# Fitting an antibody to a Nitrobacteraceae toxin

How does one binder satisfy acidic helices, exposed hydrophobic side chains and arginine-bearing loops at once? That is the problem this site on a Nitrobacteraceae toxin poses for an antibody Fv. All structures and binding effects here are computed estimates that await experimental confirmation.

Target: MQSSRLLRPQAREDALEIWQYIAADNETAASALLHRFDRAVQTLATNPFAGRERAELGPGIRSFPVGNYILFYVPAANAVEVVRILHAARDITTEDLG

Starting Fv: VH: QITLKESGPTLVKPTQTLTLTCTFSGFSLSSRYAILSWIRQPPGKALEWLASIDGKDKKFYNPSLKSRLTVTKDTSKNQVVLTMTNMDPVDTATYYCARPDVDSYDYWGQGTLVTVSS VL: DIQMTQSPSSLSTSVGDRVTITCRASQDIFSFLAWYQQKPGKAPKLLIYDASSLESGVASRFSGSGSGTDFTFTISSLQPEDVATYFCQQNPEMPWTFGQGTKLEIK

Computed backbone of the complex, before any changes:
């Protein structure tokens, strides 16, 4: 991903695990999803408050969906820091953002 | 090739407990990103998500039904089991096992109609 | 919970006509909405994801548009095999919820 420096280490590992899971069945779909994550992160970097406020998960936490996955991030000046990438079917708690 | 198949009783009496089994093949339910879901559809009505389980045995339930639902898995048999207590005629529905993927539920079983009646 | 309100509940029209079905979400769901086709006795089939992206193998007469809370599904020229119930689903937030469906018939 071109935006990997905007991802915390755990979020980069999340993206790798997601890629590996999907690529077991379909490498093209797995790579396409990483492109969608990259585009979403780039979009959020220019519009950091576009995501939904998730104050119950921590100060400054926002969420932005990409398909069945959710980018959890904190805004910064003309940038974002992606904390986690988790599946939307999970009941997300403060512990999941760890 | 990925397949999912629901099995269990087609007729249940009110107050009884329903147990349904989803037998799957073509993927491993071993990652936190591998998820299997139970979804039902009453005749002529909207689909309703019931429960999900991931490859690390984390379980998710529809809050409106959580007290009646239990989902478990048996990885040695490639099965996910749904238990729903205190069945009522309003629970009459087709019950589906489904696998979410990138954007939606991409893989569905054929469904099994469960009728709840005296 | 995010509620999905779909309109109309049923529609009867002619082969070759343009069909339009709408969904409204109770909260902003951005573009994260899917459209499904379901024929009697069958599991749902995904047609459109991300509001406007056509699923692989789906005919080009199907399309979707919208963002935020208002979404539209269109069949540009109705074919006999398109007789089915169509419904939307939101996926940014659990519990994932579905529209009640639009039953499409041919006059």
């Amino acid at each position: 991903m071109q935006s990997s420096r905007l991802l915390r280490p755990q979020a980069r590992e999340d993206a790798l695990e997601i890629w590996q899971y999907i690529a077991a069945d379909n490498e093209t779909a797995a790579s396409a999803l990483l492109h969608r994550f990259d585009r979403a992160v780039q979009t959020l970097a220019t519009n950091p408050f576009a995501g939904r406020e998730r104050a119950e998960l921590g100060p400054g936490i926002r969420s932005f969906p990409v398909g069945n996955y959710i980018l959890f991030y904190v805004p910064a000046a003309n940038a974002v820091e992606v904390v986690r990438i988790l599946h939307a079917a999970r009941d997300i708690t403060t512990e999941d953002l760890g | 090739q990925i397949t999912l198949k629901e099995s269990g009783p087609t007729l249940v009496k009110p107050t009884q407990t329903l147990t349904l089994t989803c037998t799957f093949s073509g993927f491993s339910l071993s990652s936190r990103y591998a998820i299997l879901s139970w979804i039902r559809q009453p005749p002529g009505k909207a689909l309703e998500w019931l429960a999900s389980i991931d490859g690390k045995d984390k379980k998710f339930y529809n809050p409106s039904l959580k007290s009646r639902l239990t989902v478990t898995k048996d990885t040695s048999k490639n099965q996910v089991v749904l238990t729903m207590t205190n069945m009522d005629p309003v629970d009459t529905a087709t019950y589906y096992c489904a696998r979410p993927d990138v954007d939606s539920y991409d893989y569905w079983g054929q469904g099994t109609l469960v009728t709840v009646s005296s | 919970d995010i509620q999905m309100t779909q309109s109309p509940s049923s529609l009867s029209t002619s082969v070759g006509d343009r069909v339009t079905i709408t969904c409204r979400a109770s909260q902003d769901i951005f573009s994260f909405l899917a459209w499904y086709q379901q024929k009697p006795g069958k599991a749902p089939k995904l047609l459109i994801y991300d509001a406007s992206s056509l699923e692989s193998g789906v005919a080009s007469r199907f399309s979707g548009s919208g963002s935020g809370t208002d979404f539209t599904f269109t069949i540009s020229s109705l074919q006999p095999e398109d007789v089915a119930t169509y419904f939307c689903q939101q996926n940014p937030e659990m519990p994932w919820t579905f529209g009640q469906g639009t039953k499409l018939e041919i006059k």

HC and LC mark the binder's heavy and light chains, each numbered sequentially; residues without a chain label belong to the toxin. The template is the best design so far, initially the starting Fv.

## Round 1

Q: HC Arg32 forms a salt bridge with Glu17, and HC Ile35 rests against His87 and Ala89. What is HC R32G/I35A likely to do to binding?

A: Likely diminish it greatly. No reliable pose emerges, so the cost of shortening either side chain is unclear.

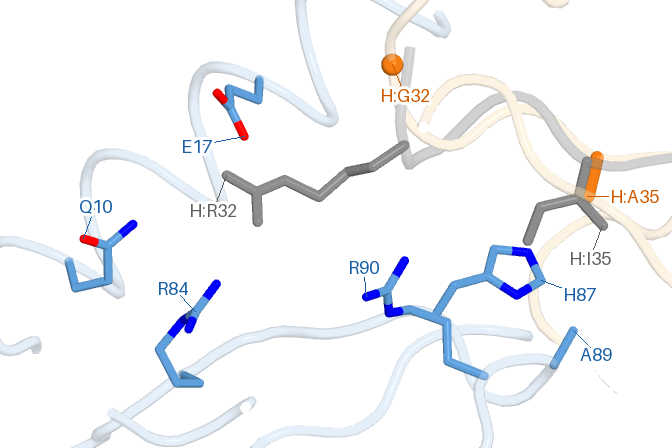
HC R32G/I35A overlaid on the template's pose near Glu17 and His87, with old side chains gray, new ones orange and the target blue. Throughout, dashed lines are the polar contacts of just the one model drawn; a bond that most other predictions lack is treated as absent in the text.

## Round 2

Q: HC Ser31 grazes Tyr21, and the HC Ser104 backbone hydrogen-bonds to Asn68. Does HC S31N/S104G bind better or worse?

A: Better; predicted binding improves, and this becomes the template. HC Asn31 brushes Glu17 and Tyr21, HC Gly104 keeps the bond, and the HC Pro100 backbone gains one to His87. Glycine may let the loop settle, though either substitution could be responsible.

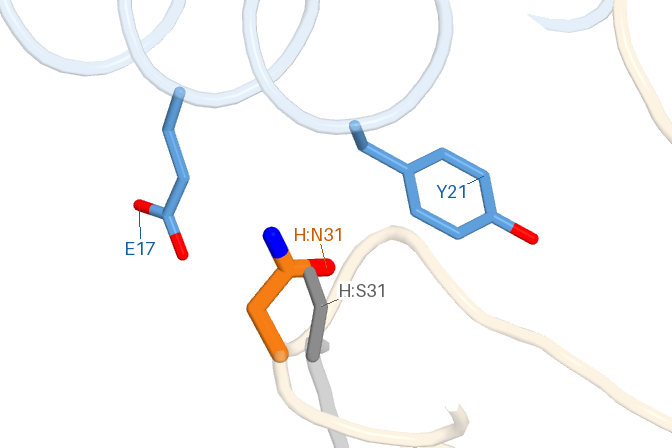
HC S31N beside Glu17 and Tyr21.

## Round 3

Q: HC Arg32 now pairs with Asp14 and Glu17, while LC Pro92 meets Pro65. Would HC R32E/LC P92I be a gain or a loss?

A: A large predicted loss, with no dependable pose. Glutamate beside two acids suggests repulsion, but isoleucine may contribute.

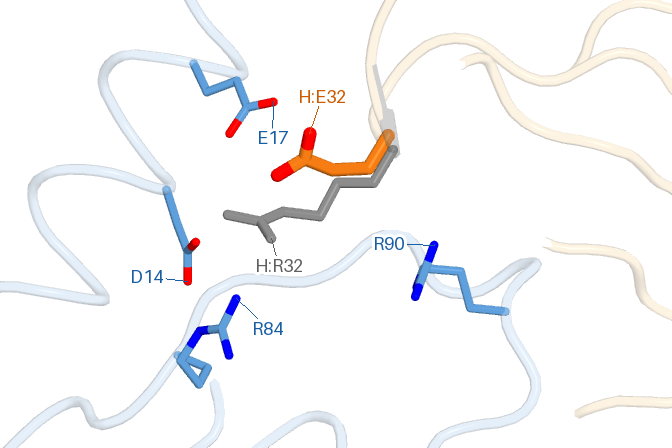
HC R32E overlaid on the template's pose near Asp14 and Glu17.

## Round 4

Q: HC Asn31 skims Glu17 and Tyr21, beside the salt bridges of HC Arg32. Is HC N31T/R32S neutral?

A: No, it is predicted to be very detrimental. Threonine only grazes Tyr21, and serine Arg90. Losing both salt bridges is a plausible cause.

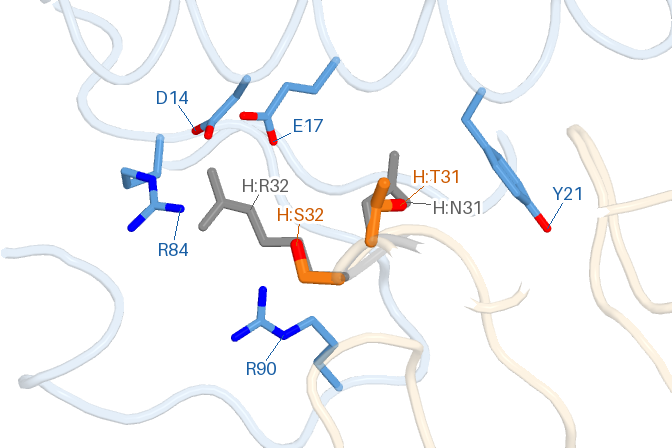
HC N31T/R32S with Asp14, Glu17, Tyr21 and Arg90.

## Round 5

Q: HC Tyr33 nestles among Glu17, Ile18, Tyr21, Tyr69 and Leu86, hydrogen-bonding to Asp14 and the Ile85 backbone. HC Ala34 touches Tyr21. Would HC Y33V/A34I make a poorer binder?

A: Yes, a far poorer one is expected, and its placement is uncertain. Valine probably underfills the pocket, while isoleucine may crowd Tyr21.

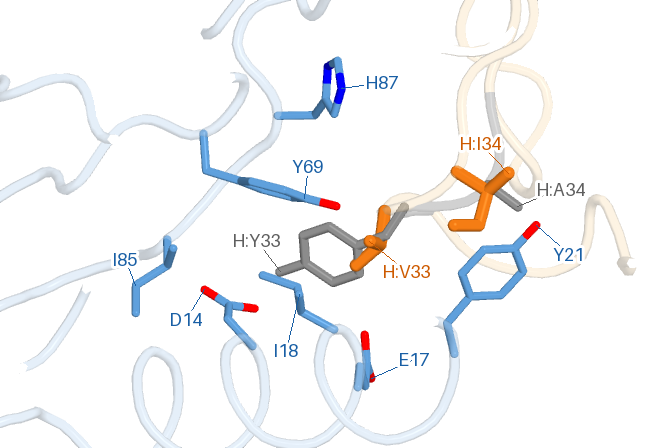
HC Y33V/A34I with Ile18, Tyr21 and Tyr69.

## Round 6

Q: HC Asn31 lies lightly against Glu17 and Tyr21. What is HC N31Q likely to do to binding?

A: Likely diminish it. The longer amide packs against Tyr21, and LC Trp96 regains contact with His87. These added contacts do not explain the decline.

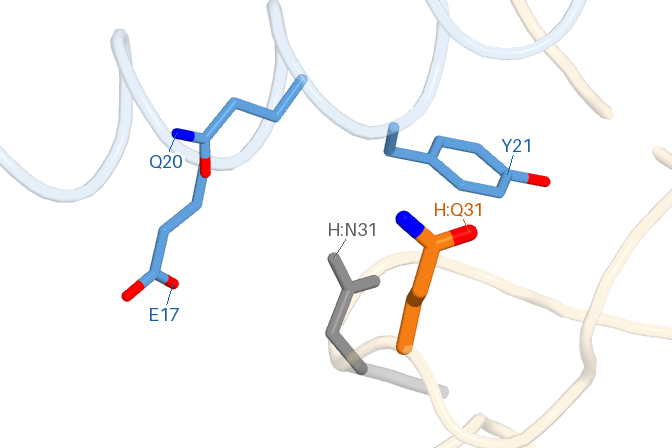
HC N31Q near Glu17, Gln20 and Tyr21.

## Round 7

Q: LC Phe32 leans on Pro65. Does the LC F32W variant bind better or worse?

A: Neither; predicted binding is about the same, and the template stays. Tryptophan spans Arg52, Phe64 and Pro65, so extra coverage from this position apparently adds little.

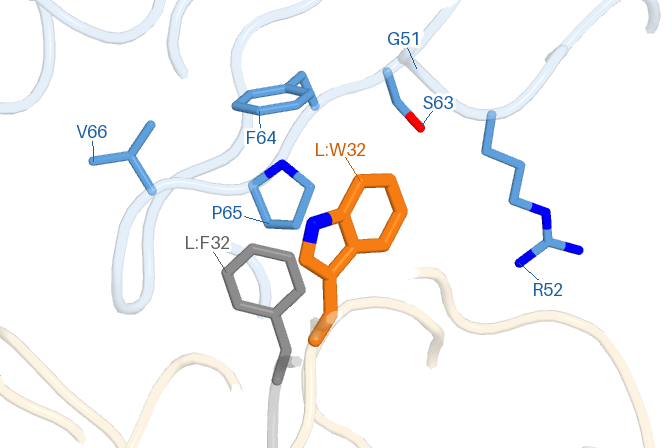
LC F32W with Arg52, Phe64 and Pro65.

## Round 8

Q: LC Phe32 and LC Pro92 both contact Pro65. Would LC F32S/P92Y be a gain or a loss?

A: A large predicted gain, and both substitutions enter the template. Tyrosine covers Arg52 and Pro65, serine scarcely reaches Pro65, and LC Phe30 picks up Phe64. Aromatic rings suit arginine and proline surfaces, and serine may make room, but neither substitution is tested alone.

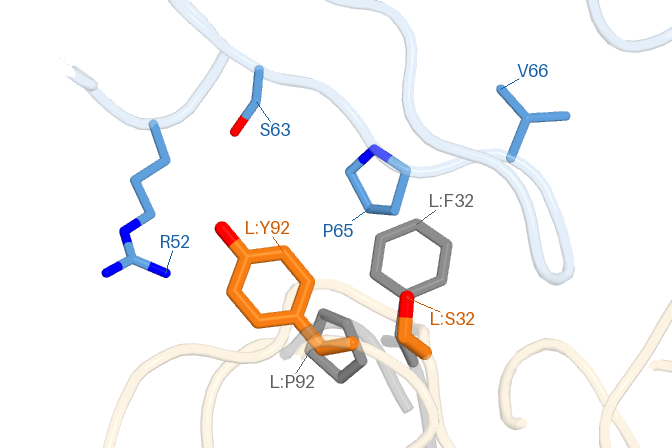
LC F32S/P92Y beside Arg52 and Pro65.

## Round 9

Q: HC Phe60 lies against Arg90 and Asp91. Is HC F60L a neutral change?

A: No, it is computed to be detrimental. Leucine keeps only Asp91, and the HC Arg32 backbone loses a hydrogen bond to Arg90. A flat ring probably supports Arg90 better than a branched chain does.

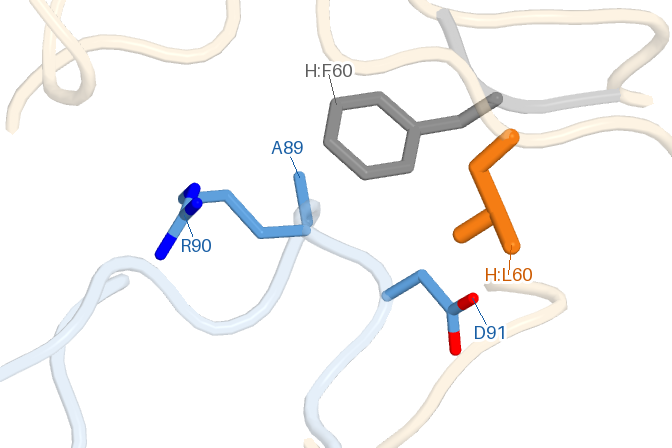
HC F60L beside Arg90 and Asp91.

## Round 10

Q: LC Met94 sits against Ala89. Suppose LC M94S were present: would this be a poorer binder?

A: No, a better one by prediction, and the new template. Serine lightly borders Ala88 through Asp91, while hydrogen bonds appear between HC Asn31 and the Glu17 backbone, and between the HC Pro100 backbone and Asn68. Less bulk may let the interface seat more closely.

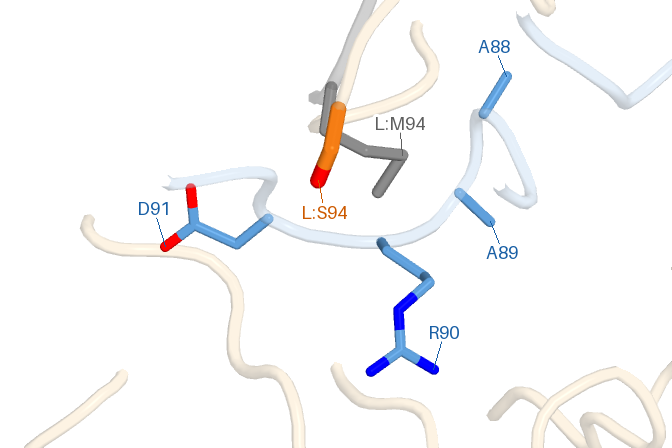
LC M94S alongside Ala88 through Asp91.

## Round 11

Q: HC Arg32 engages Glu17 and Arg90, while LC Asn91 hydrogen-bonds to Asn68 and the Gly67 backbone. What is HC R32P/LC N91T likely to do to binding?

A: Likely diminish it sharply. Proline merely rests on Glu17, and threonine grazes Asn68 and Ala88. The polar bonds lost at either site could account for it.

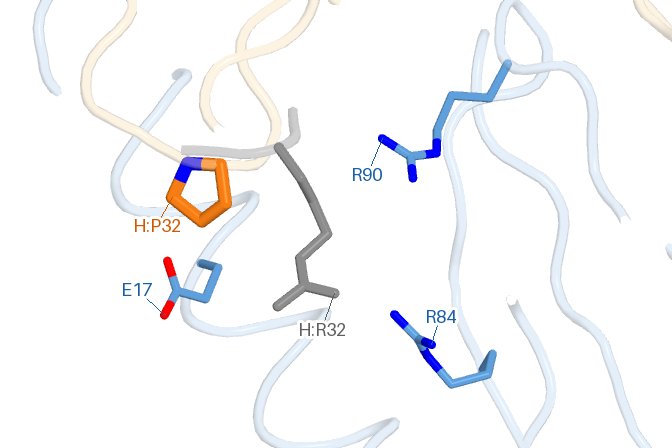
HC R32P with Glu17, Arg84 and Arg90.

## Round 12

Q: HC Tyr33 fills the pocket by Ile18, and LC Ser94 skirts the Ala88 loop. Does HC Y33G/LC S94A bind better or worse?

A: Worse; predicted binding drops. Glycine hardly reaches Tyr21 and Tyr69, while alanine contacts Ala89 and bonds to Ala88, backbone to backbone. Emptying the pocket probably outweighs any compensation.

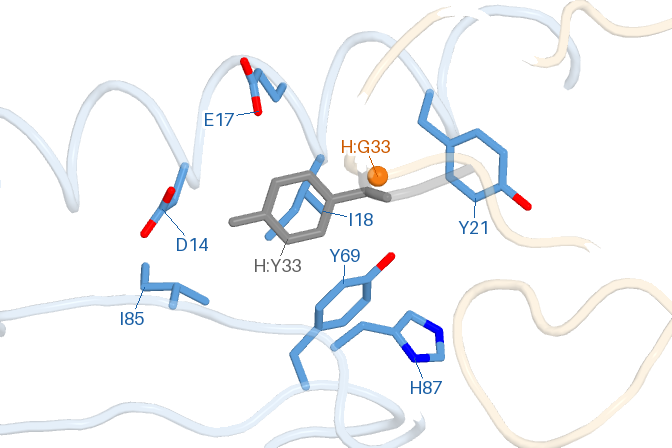
HC Y33G with Ile18, Tyr21 and Tyr69.

## Round 13

Q: HC Phe60 covers Arg90 and Asp91, and the HC Gly104 backbone bonds to Asn68. Would HC F60I/G104E be a gain or a loss?

A: A large computed loss. No trustworthy pose results, so a missing ring and a crowded loop are only possible explanations.

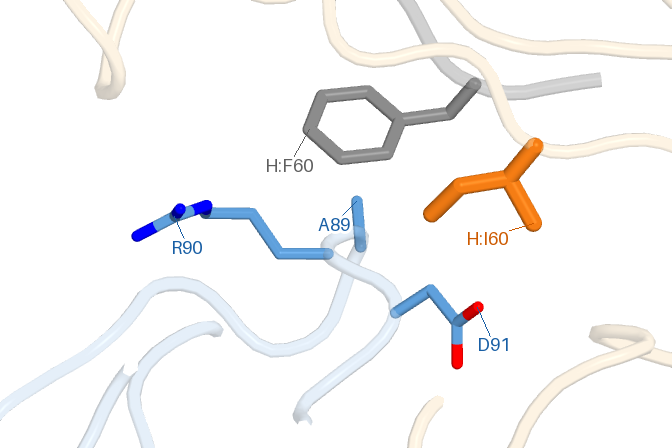
HC F60I near Arg90 and Asp91.

## Round 14

Q: HC Arg99 contacts Tyr21 and pairs with Asp25, whereas HC Tyr107 has no lasting target contact. Is HC R99K/Y107N neutral?

A: Yes, neutral by prediction, and the template is unchanged. Lysine keeps a hydrogen bond to Tyr21 but drops the salt bridge; asparagine stays unengaged. New contacts from HC Asp101 to Tyr21 and Ile22 may compensate.

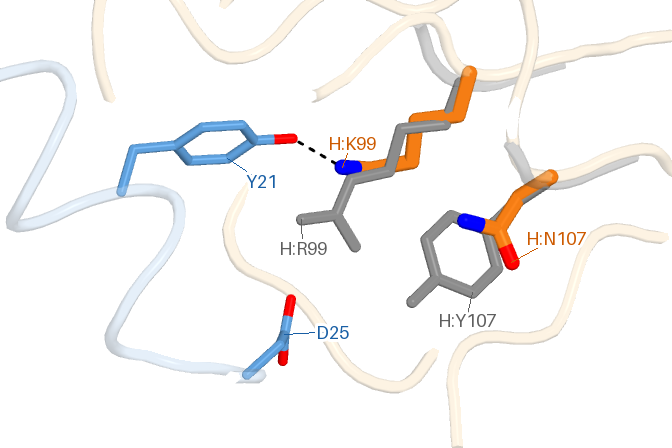
HC R99K/Y107N with Tyr21 and Asp25.

## Round 15

Q: HC Tyr33 bonds to Asp14 and Ile85, while HC Lys58 brushes Arg90. Would HC Y33L/K58W make a poorer binder?

A: Yes, a much poorer one is predicted. Leucine touches Glu17, Ile18 and Tyr21 without those bonds, and tryptophan still only brushes Arg90. The pocket seems to need more than hydrophobic bulk, though tryptophan may also hurt.

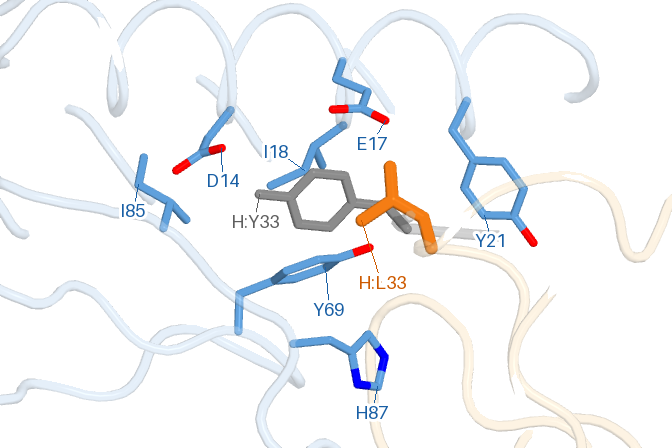
HC Y33L among Asp14, Glu17, Ile18 and Tyr21.

## Round 16

Q: HC Pro100 packs against His87, its backbone bonding to His87 and Asn68; LC Asn91 holds Gly67 and Asn68. What is HC P100D/LC N91S likely to do to binding?

A: Likely diminish it severely. Aspartate still meets His87, but serine only grazes Gly67, Asn68 and Ala88. Both positions lose their hydrogen bonds, which probably loosens the interface.

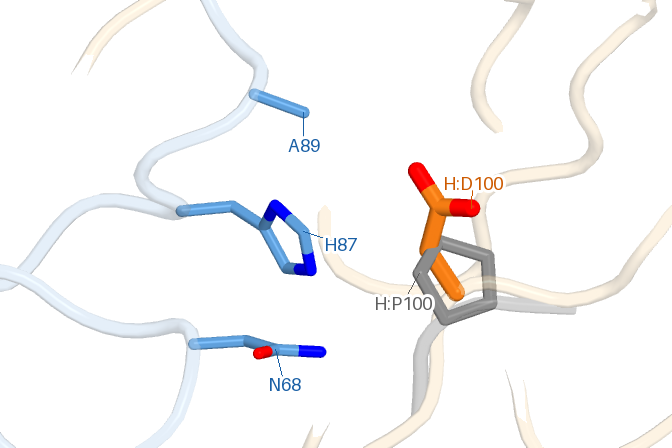
HC P100D near Asn68 and His87.

## Round 17

Q: HC Arg32 pairs with Glu17, and LC Trp96 spans Asn68, His87, Ala88 and Ala89. Would HC R32K/LC W96I be a gain or a loss?

A: A large predicted loss. Lysine forms salt bridges with Asp14 and Glu17, whereas isoleucine makes no sustained contact. That points toward the missing tryptophan without proving it.

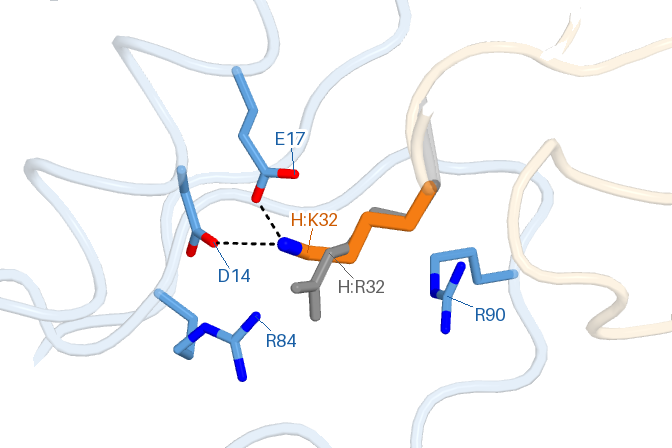
HC R32K with Asp14, Glu17 and Arg84.

## What this target asks of a binder

The best design is the template from round 10, carrying HC S31N/S104G and LC F32S/P92Y/M94S. Its modelled interface is confident, and it is predicted to bind far better than the start.

Final Fv: VH: QITLKESGPTLVKPTQTLTLTCTFSGFSLSNRYAILSWIRQPPGKALEWLASIDGKDKKFYNPSLKSRLTVTKDTSKNQVVLTMTNMDPVDTATYYCARPDVDGYDYWGQGTLVTVSS VL: DIQMTQSPSSLSTSVGDRVTITCRASQDIFSSLAWYQQKPGKAPKLLIYDASSLESGVASRFSGSGSGTDFTFTISSLQPEDVATYFCQQNYESPWTFGQGTKLEIK

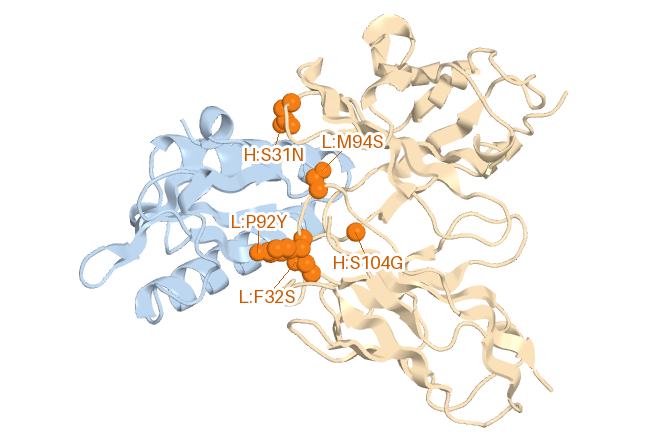
The whole complex, target pale blue and binder pale orange, with side chains that differ from the start as orange spheres.

Along the acidic helix, the predictions favor a positive side chain at HC 32 and tyrosine at HC 33, which combines packing with hydrogen bonding. Around Asn68 and His87, they favor HC Pro100, HC Gly104, LC Asn91 and LC Trp96. The Arg52 and Pro65 patch suits LC Tyr92 together with a small LC Ser32. These preferences all rest on paired substitutions.

Single substitutions favor phenylalanine over leucine at HC 60, serine over methionine at LC 94, and asparagine over glutamine at HC 31. The predictions argue against removing the positive charge facing Glu17, shrinking the rings at HC 33, HC 60 or LC 96, or giving up hydrogen bonds to Asn68.